# Mutating a nanobody against an archaeal RidA family protein

The target is a RidA family protein from Archaea.

Target sequence: MKKEAVKTGPAPLGLPFSPAVRFGELLFVSGQGPIDKSGKVILGDITTQTKATLENLKRILEAAGSNMDCVLQTTVYLRDLAEYSGMNEAYSSFFHDPKPARTTVQAGNLLFGMKVEVQGIAYVPEKQKQ

Starting nanobody, numbered sequentially along the chain: EVQLVESGGGVVQPGGSLRLSCAASGFTLRDYAMAWYRQAAGIERELIASIFSEDIIFYVDSVKGRFTISRDNSENTMYLQMNSLRAEDTGLYYCARVNINEGSPSYWGQGTLVTVSS

All structures and outcomes here are computed predictions, and none has been checked by experiment.

## Variant 1: Arg97Lys/Asn101Ile

Arg97Lys/Asn101Ile ranks far lower than the starting design. In CDR3, Arg97 originally hydrogen-bonds to the backbone of target Ser38, and Asn101 to target Gln32 and the Gly33 backbone. Isoleucine's side chain cannot hydrogen-bond, a possible cause, but the variant cannot be placed reliably on the target.

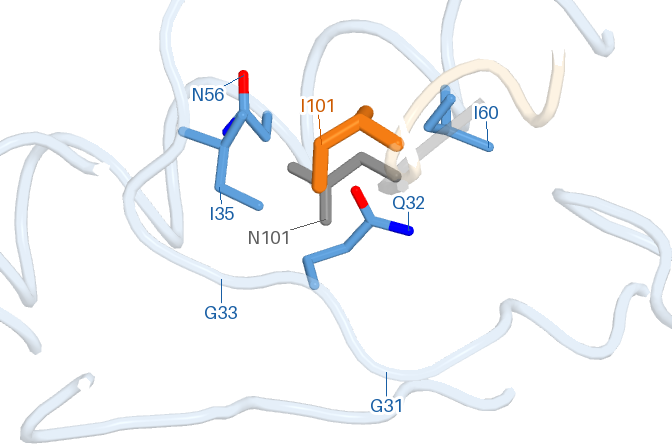
Asn101Ile, with the old side chain gray, the new one orange, and target residues including Gln32, Gly33 and Ile35 blue. Here and below, any dashes link polar atoms that lie close in one sampled model; only those that persist from model to model count as bonds in the text.

## Variant 2: Ser50Ala/Arg97His

Predicted affinity rises with Ser50Ala/Arg97His, which becomes the working design. His97 keeps the bond to target Ser38, and Ala50 in CDR2, like serine, only grazes target Leu15. Binder Ile100 gains packing against target Met114, which may help, though neither mutation can be credited alone.

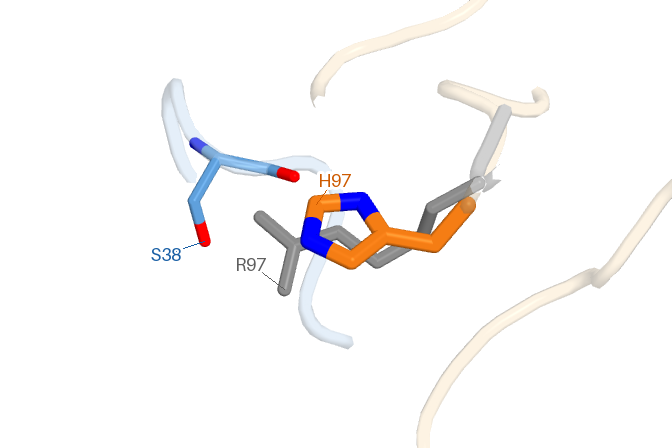
Arg97His beside target Ser38.

## Variant 3: Phe52Asn/Asn99Asp

With Phe52Asn/Asn99Asp, predicted affinity falls sharply. Phe52 in CDR2 rests against target Leu15 and Leu111, while Asn99 in CDR3 skims the target loop containing Asp36. No dependable binding geometry emerges afterward, perhaps because a small polar residue cannot cover those leucines.

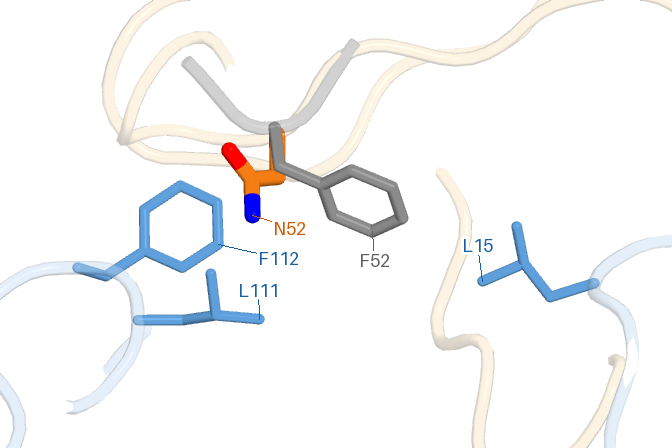
Phe52Asn, overlaid on the earlier design's pose, with target Leu15, Leu111 and Phe112.

## Variant 4: Asn99Ile/Gly103Trp

Asn99Ile/Gly103Trp ranks lower. Ile99 packs against target Gly39, and Trp103 in CDR3 trades glycine's backbone hydrogen bond with target Leu15 for packing against Leu13, Leu15, Phe17 and Pro19. Elsewhere, contacts with target Lys40, Ser38 and Ile35 are lost, suggesting that the added bulk costs more than it supplies.

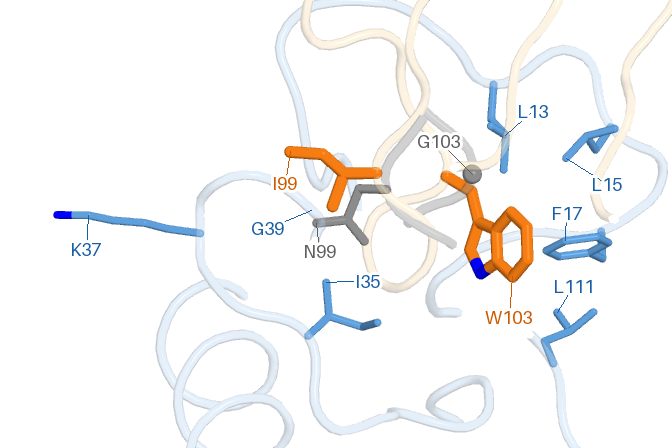
Gly103Trp and Asn99Ile among target Leu13, Leu15, Phe17 and Gly39.

## Variant 5: His97Tyr/Asn101Lys/Glu102Ser

His97Tyr/Asn101Lys/Glu102Ser ranks far lower. Beforehand, His97 and Asn101 both hydrogen-bond to the target, while Glu102 makes only glancing contact. The variant's placement is too uncertain to show which mutation does the damage.

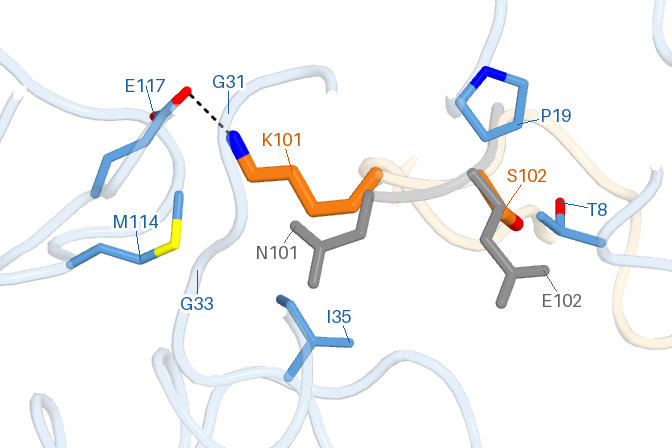
Asn101Lys and Glu102Ser with target Thr8, Pro19, Gly33 and Ile35.

## Variant 6: Asp31Leu/Phe58Asn/Gly103Phe

Predicted affinity falls steeply for Asp31Leu/Phe58Asn/Gly103Phe. In the working design, Asp31 in CDR1 lies against target Lys40, and Phe58 in CDR2 against target Pro16. Removing that ring or enlarging Gly103 could be responsible, but there is no trustworthy complex to inspect.

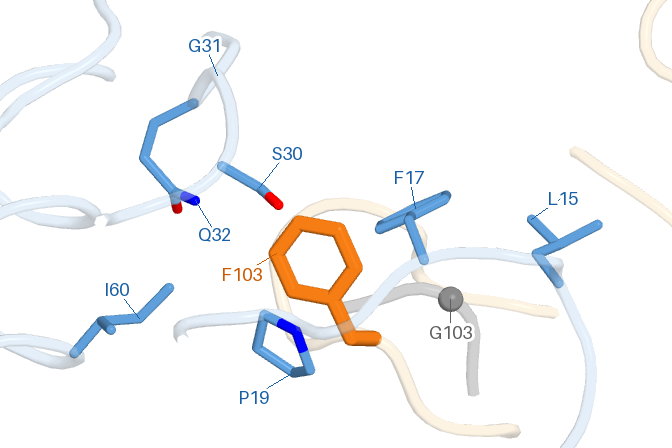
Gly103Phe, superimposed on the earlier design's pose, with target Leu15, Phe17 and Pro19.

## Variant 7: Leu29Phe/His97Arg/Ile100Leu

Leu29Phe/His97Arg/Ile100Leu ranks higher and is carried forward. CDR1 position 29 has no consistent target contact before or after, and the restored Arg97 keeps the bond to target Ser38. Leu100 retains isoleucine's packing against target Ile35, but not Phe112 or Met114.

The nanobody also shifts. Its Asn99 now bonds to the backbone of target Lys37, and its Asn101 leaves target Gln32 and Gly33 for Asn56, Arg59 and the backbone of Ile35 and Asp36. This rearranged polar network may explain the gain.

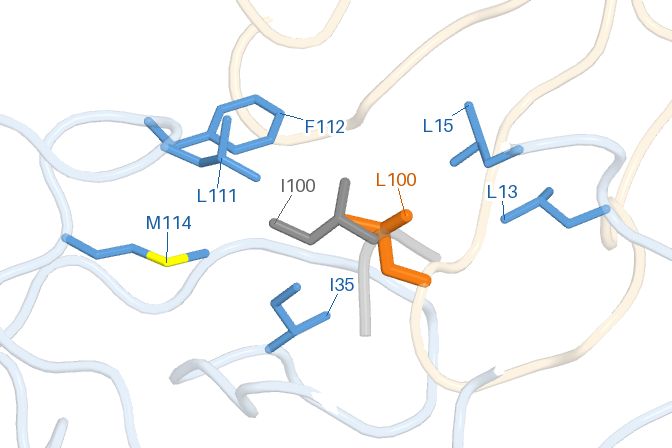
Ile100Leu with target Ile35, Phe112 and Met114.

## Variant 8: Asp31Glu/Phe52Met/Asn101Phe

Asp31Glu/Phe52Met/Asn101Phe ranks far lower than the new working design. Glu31 adds a salt bridge to target Lys40, but Met52 loses target Leu15 and Leu111, keeping only Phe112. Phe101 replaces asparagine's hydrogen bonds with packing against target Gln32, Gly33 and Ile35. The losses apparently outweigh the new charge pair.

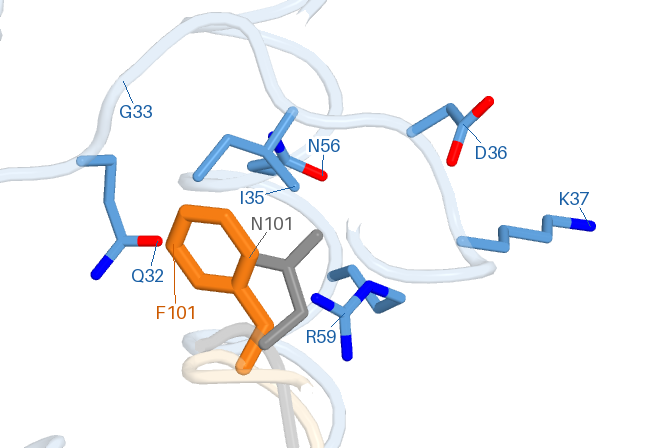
Asn101Phe amid target Gln32, Ile35, Asn56 and Arg59.

## Variant 9: Arg30Gln/Ile56Leu/Asn99His

Predicted affinity falls with Arg30Gln/Ile56Leu/Asn99His. Gln30 in CDR1 still brushes target Phe112, and Leu56 in CDR2 still meets target Leu111. His99 bonds to the target backbone at Asp36 instead of Lys37, while binder Asn101 regains target Gln32 but loses bonds to Ile35, Asp36 and Arg59. Disturbing this network is a plausible cost.

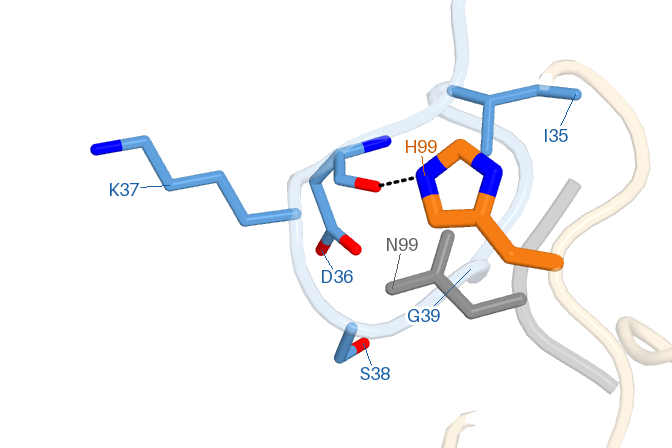
Asn99His alongside the target loop from Ile35 to Gly39.

## Variant 10: Phe58Ile/Leu100Val/Gly103Tyr

Phe58Ile/Leu100Val/Gly103Tyr ranks much lower. Before mutation, Phe58 covers target Leu15 and Pro16, Leu100 meets target Ile35, and Gly103 bonds backbone to backbone with target Leu13. The variant finds no convincing placement, so reduced packing and a crowded CDR3 remain conjectures.

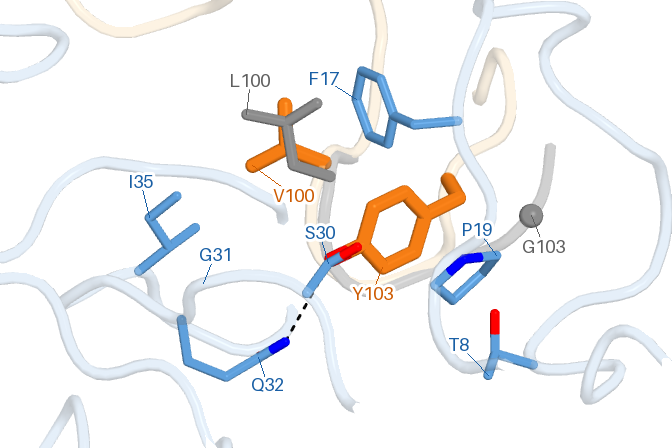
Gly103Tyr and Leu100Val with target Phe17, Pro19 and Ile35.

## Variant 11: Ile56Ala/Phe58Tyr

Ile56Ala/Phe58Tyr ranks higher and becomes the working design. Ala56 largely gives up contact with target Leu111, while Tyr58 preserves aromatic packing against target Leu15 and Pro16. Bulk at position 56 seems dispensable, but the contacts do not explain the gain.

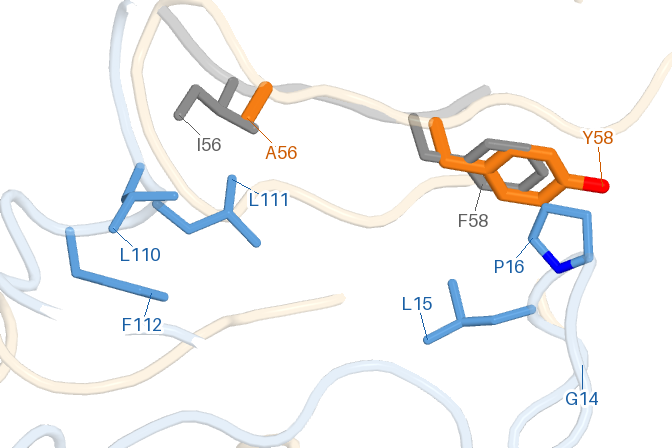
Phe58Tyr and Ile56Ala with target Leu15, Pro16 and Leu111.

## Variant 12: Glu102Ser/Ser104Met

Glu102Ser/Ser104Met brings a large fall in predicted affinity. In CDR3, position 102 stays peripheral, while Met104 extends serine's contact with target Pro10 to Gly9, Ala11 and Leu13. Despite further gains elsewhere, binder Tyr37 and Val98 lose their interactions with target Leu13, and binder Asn99 its bond to target Lys37. The larger side chain may displace its neighbors.

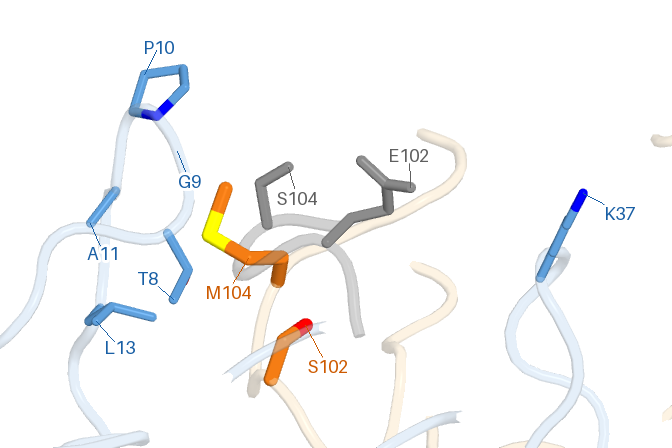
Ser104Met and Glu102Ser near target Gly9, Pro10, Ala11 and Leu13.

## Variant 13: Phe52Leu/Arg97Tyr/Asn101Arg

Phe52Leu/Arg97Tyr/Asn101Arg ranks far lower. Leu52 keeps target Leu111 but loses Leu15 and Phe112. Tyr97 only grazes target Ser38, as Arg97 does by this stage. Arg101 forfeits asparagine's side-chain hydrogen bonds and puts a positive charge near target Arg59, probably an unfavorable pairing.

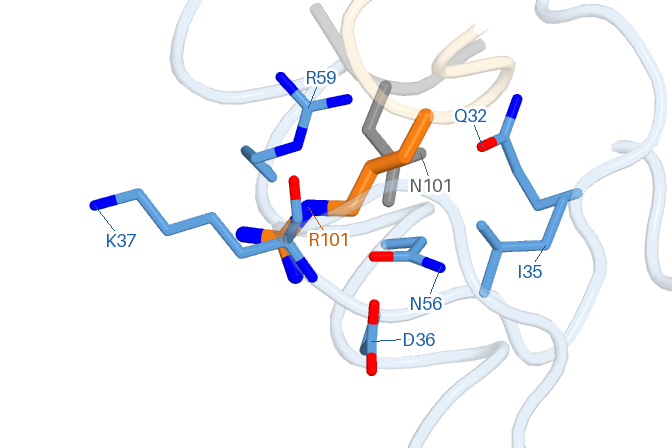
Asn101Arg with target Ile35, Asp36, Asn56 and Arg59.

## Variant 14: Thr28Asp/Tyr32Arg/Ser104Gly

For Thr28Asp/Tyr32Arg/Ser104Gly, predicted affinity falls heavily. In CDR1, Asp28 loses a faint contact with target Lys40, while Arg32 keeps tyrosine's contacts and adds bonds to the backbone of target Ser38 and Gly39. Gly104 no longer packs against target Pro10. Binder Ala33 and Phe52 also lose target Phe112, and binder Asp31 its backbone bond with target Val41, which together may outweigh the new bonds.

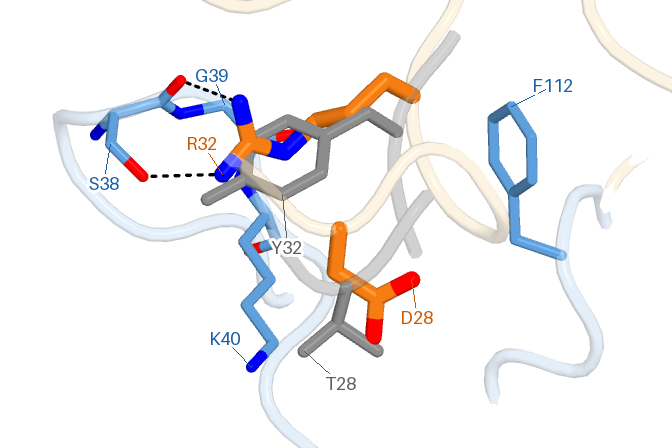
Tyr32Arg and Thr28Asp with target Ser38, Gly39, Lys40 and Phe112.

## Variant 15: Tyr58Glu/Arg97Leu

Tyr58Glu/Arg97Leu ranks far lower. Glu58 retains target Pro16 but loses Leu15, and Leu97 makes no persistent contact. Binder Asn99 switches from target Lys37 to Asp36. A carboxylate probably suits the nonpolar patch poorly, although its effect is not isolated.

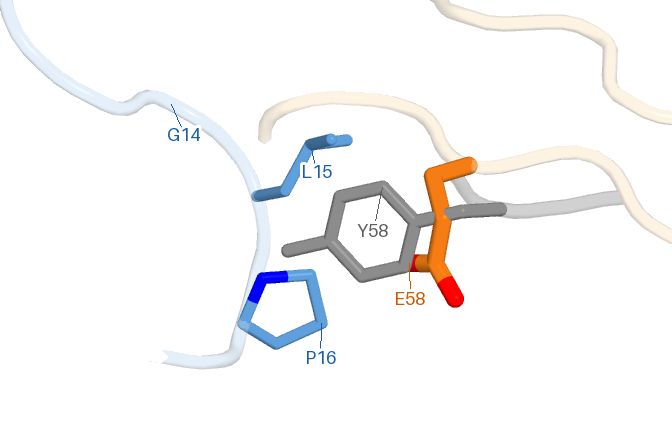
Tyr58Glu beside target Gly14, Leu15 and Pro16.

## The final design

Variant 11 is the best overall, carrying Leu29Phe/Ser50Ala/Ile56Ala/Phe58Tyr/Ile100Leu, with position 97 back to arginine. It ranks far higher than the start, and its interface is predicted with moderate confidence.

Final sequence: EVQLVESGGGVVQPGGSLRLSCAASGFTFRDYAMAWYRQAAGIERELIAAIFSEDAIYYVDSVKGRFTISRDNSENTMYLQMNSLRAEDTGLYYCARVNLNEGSPSYWGQGTLVTVSS

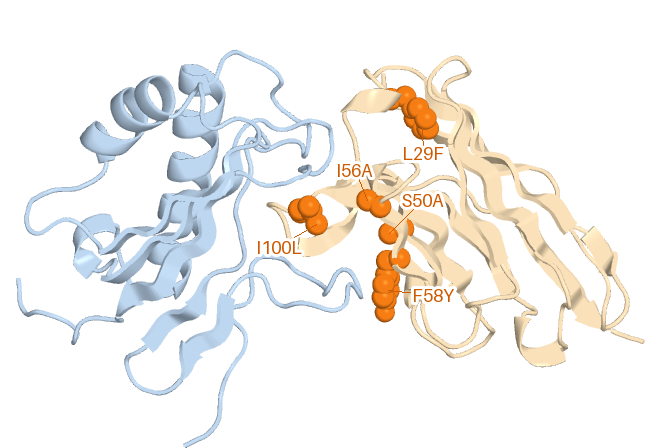
The final complex, with the target pale blue, the nanobody pale orange, and side chains that differ from the start as orange spheres.

## What this target wants from a binder

The predictions favor aromatic CDR2 residues over the target's nonpolar loops: Phe52 against target Leu15, Leu111 and Phe112, and tyrosine or phenylalanine at 58 against target Leu15 and Pro16. In CDR1, they retain Asp31 and Tyr32 along the target stretch from Ser38 to Val41.

In CDR3, they favor leucine or isoleucine at 100 against target Ile35, flanked by compact, neutral hydrogen-bonding residues: Asn99 for the target's Lys37 backbone, and Asn101 for its Ile35 and Asp36 backbone, Asn56 and Arg59. Small Gly103 and Ser104 fit beside target Leu13 and Pro10.

The predictions disfavor variants that remove the rings at binder positions 52 or 58, replace either asparagine, or add bulk at 103 or 104, even when new contacts form. Because every variant combines mutations, these preferences for individual positions remain inferences.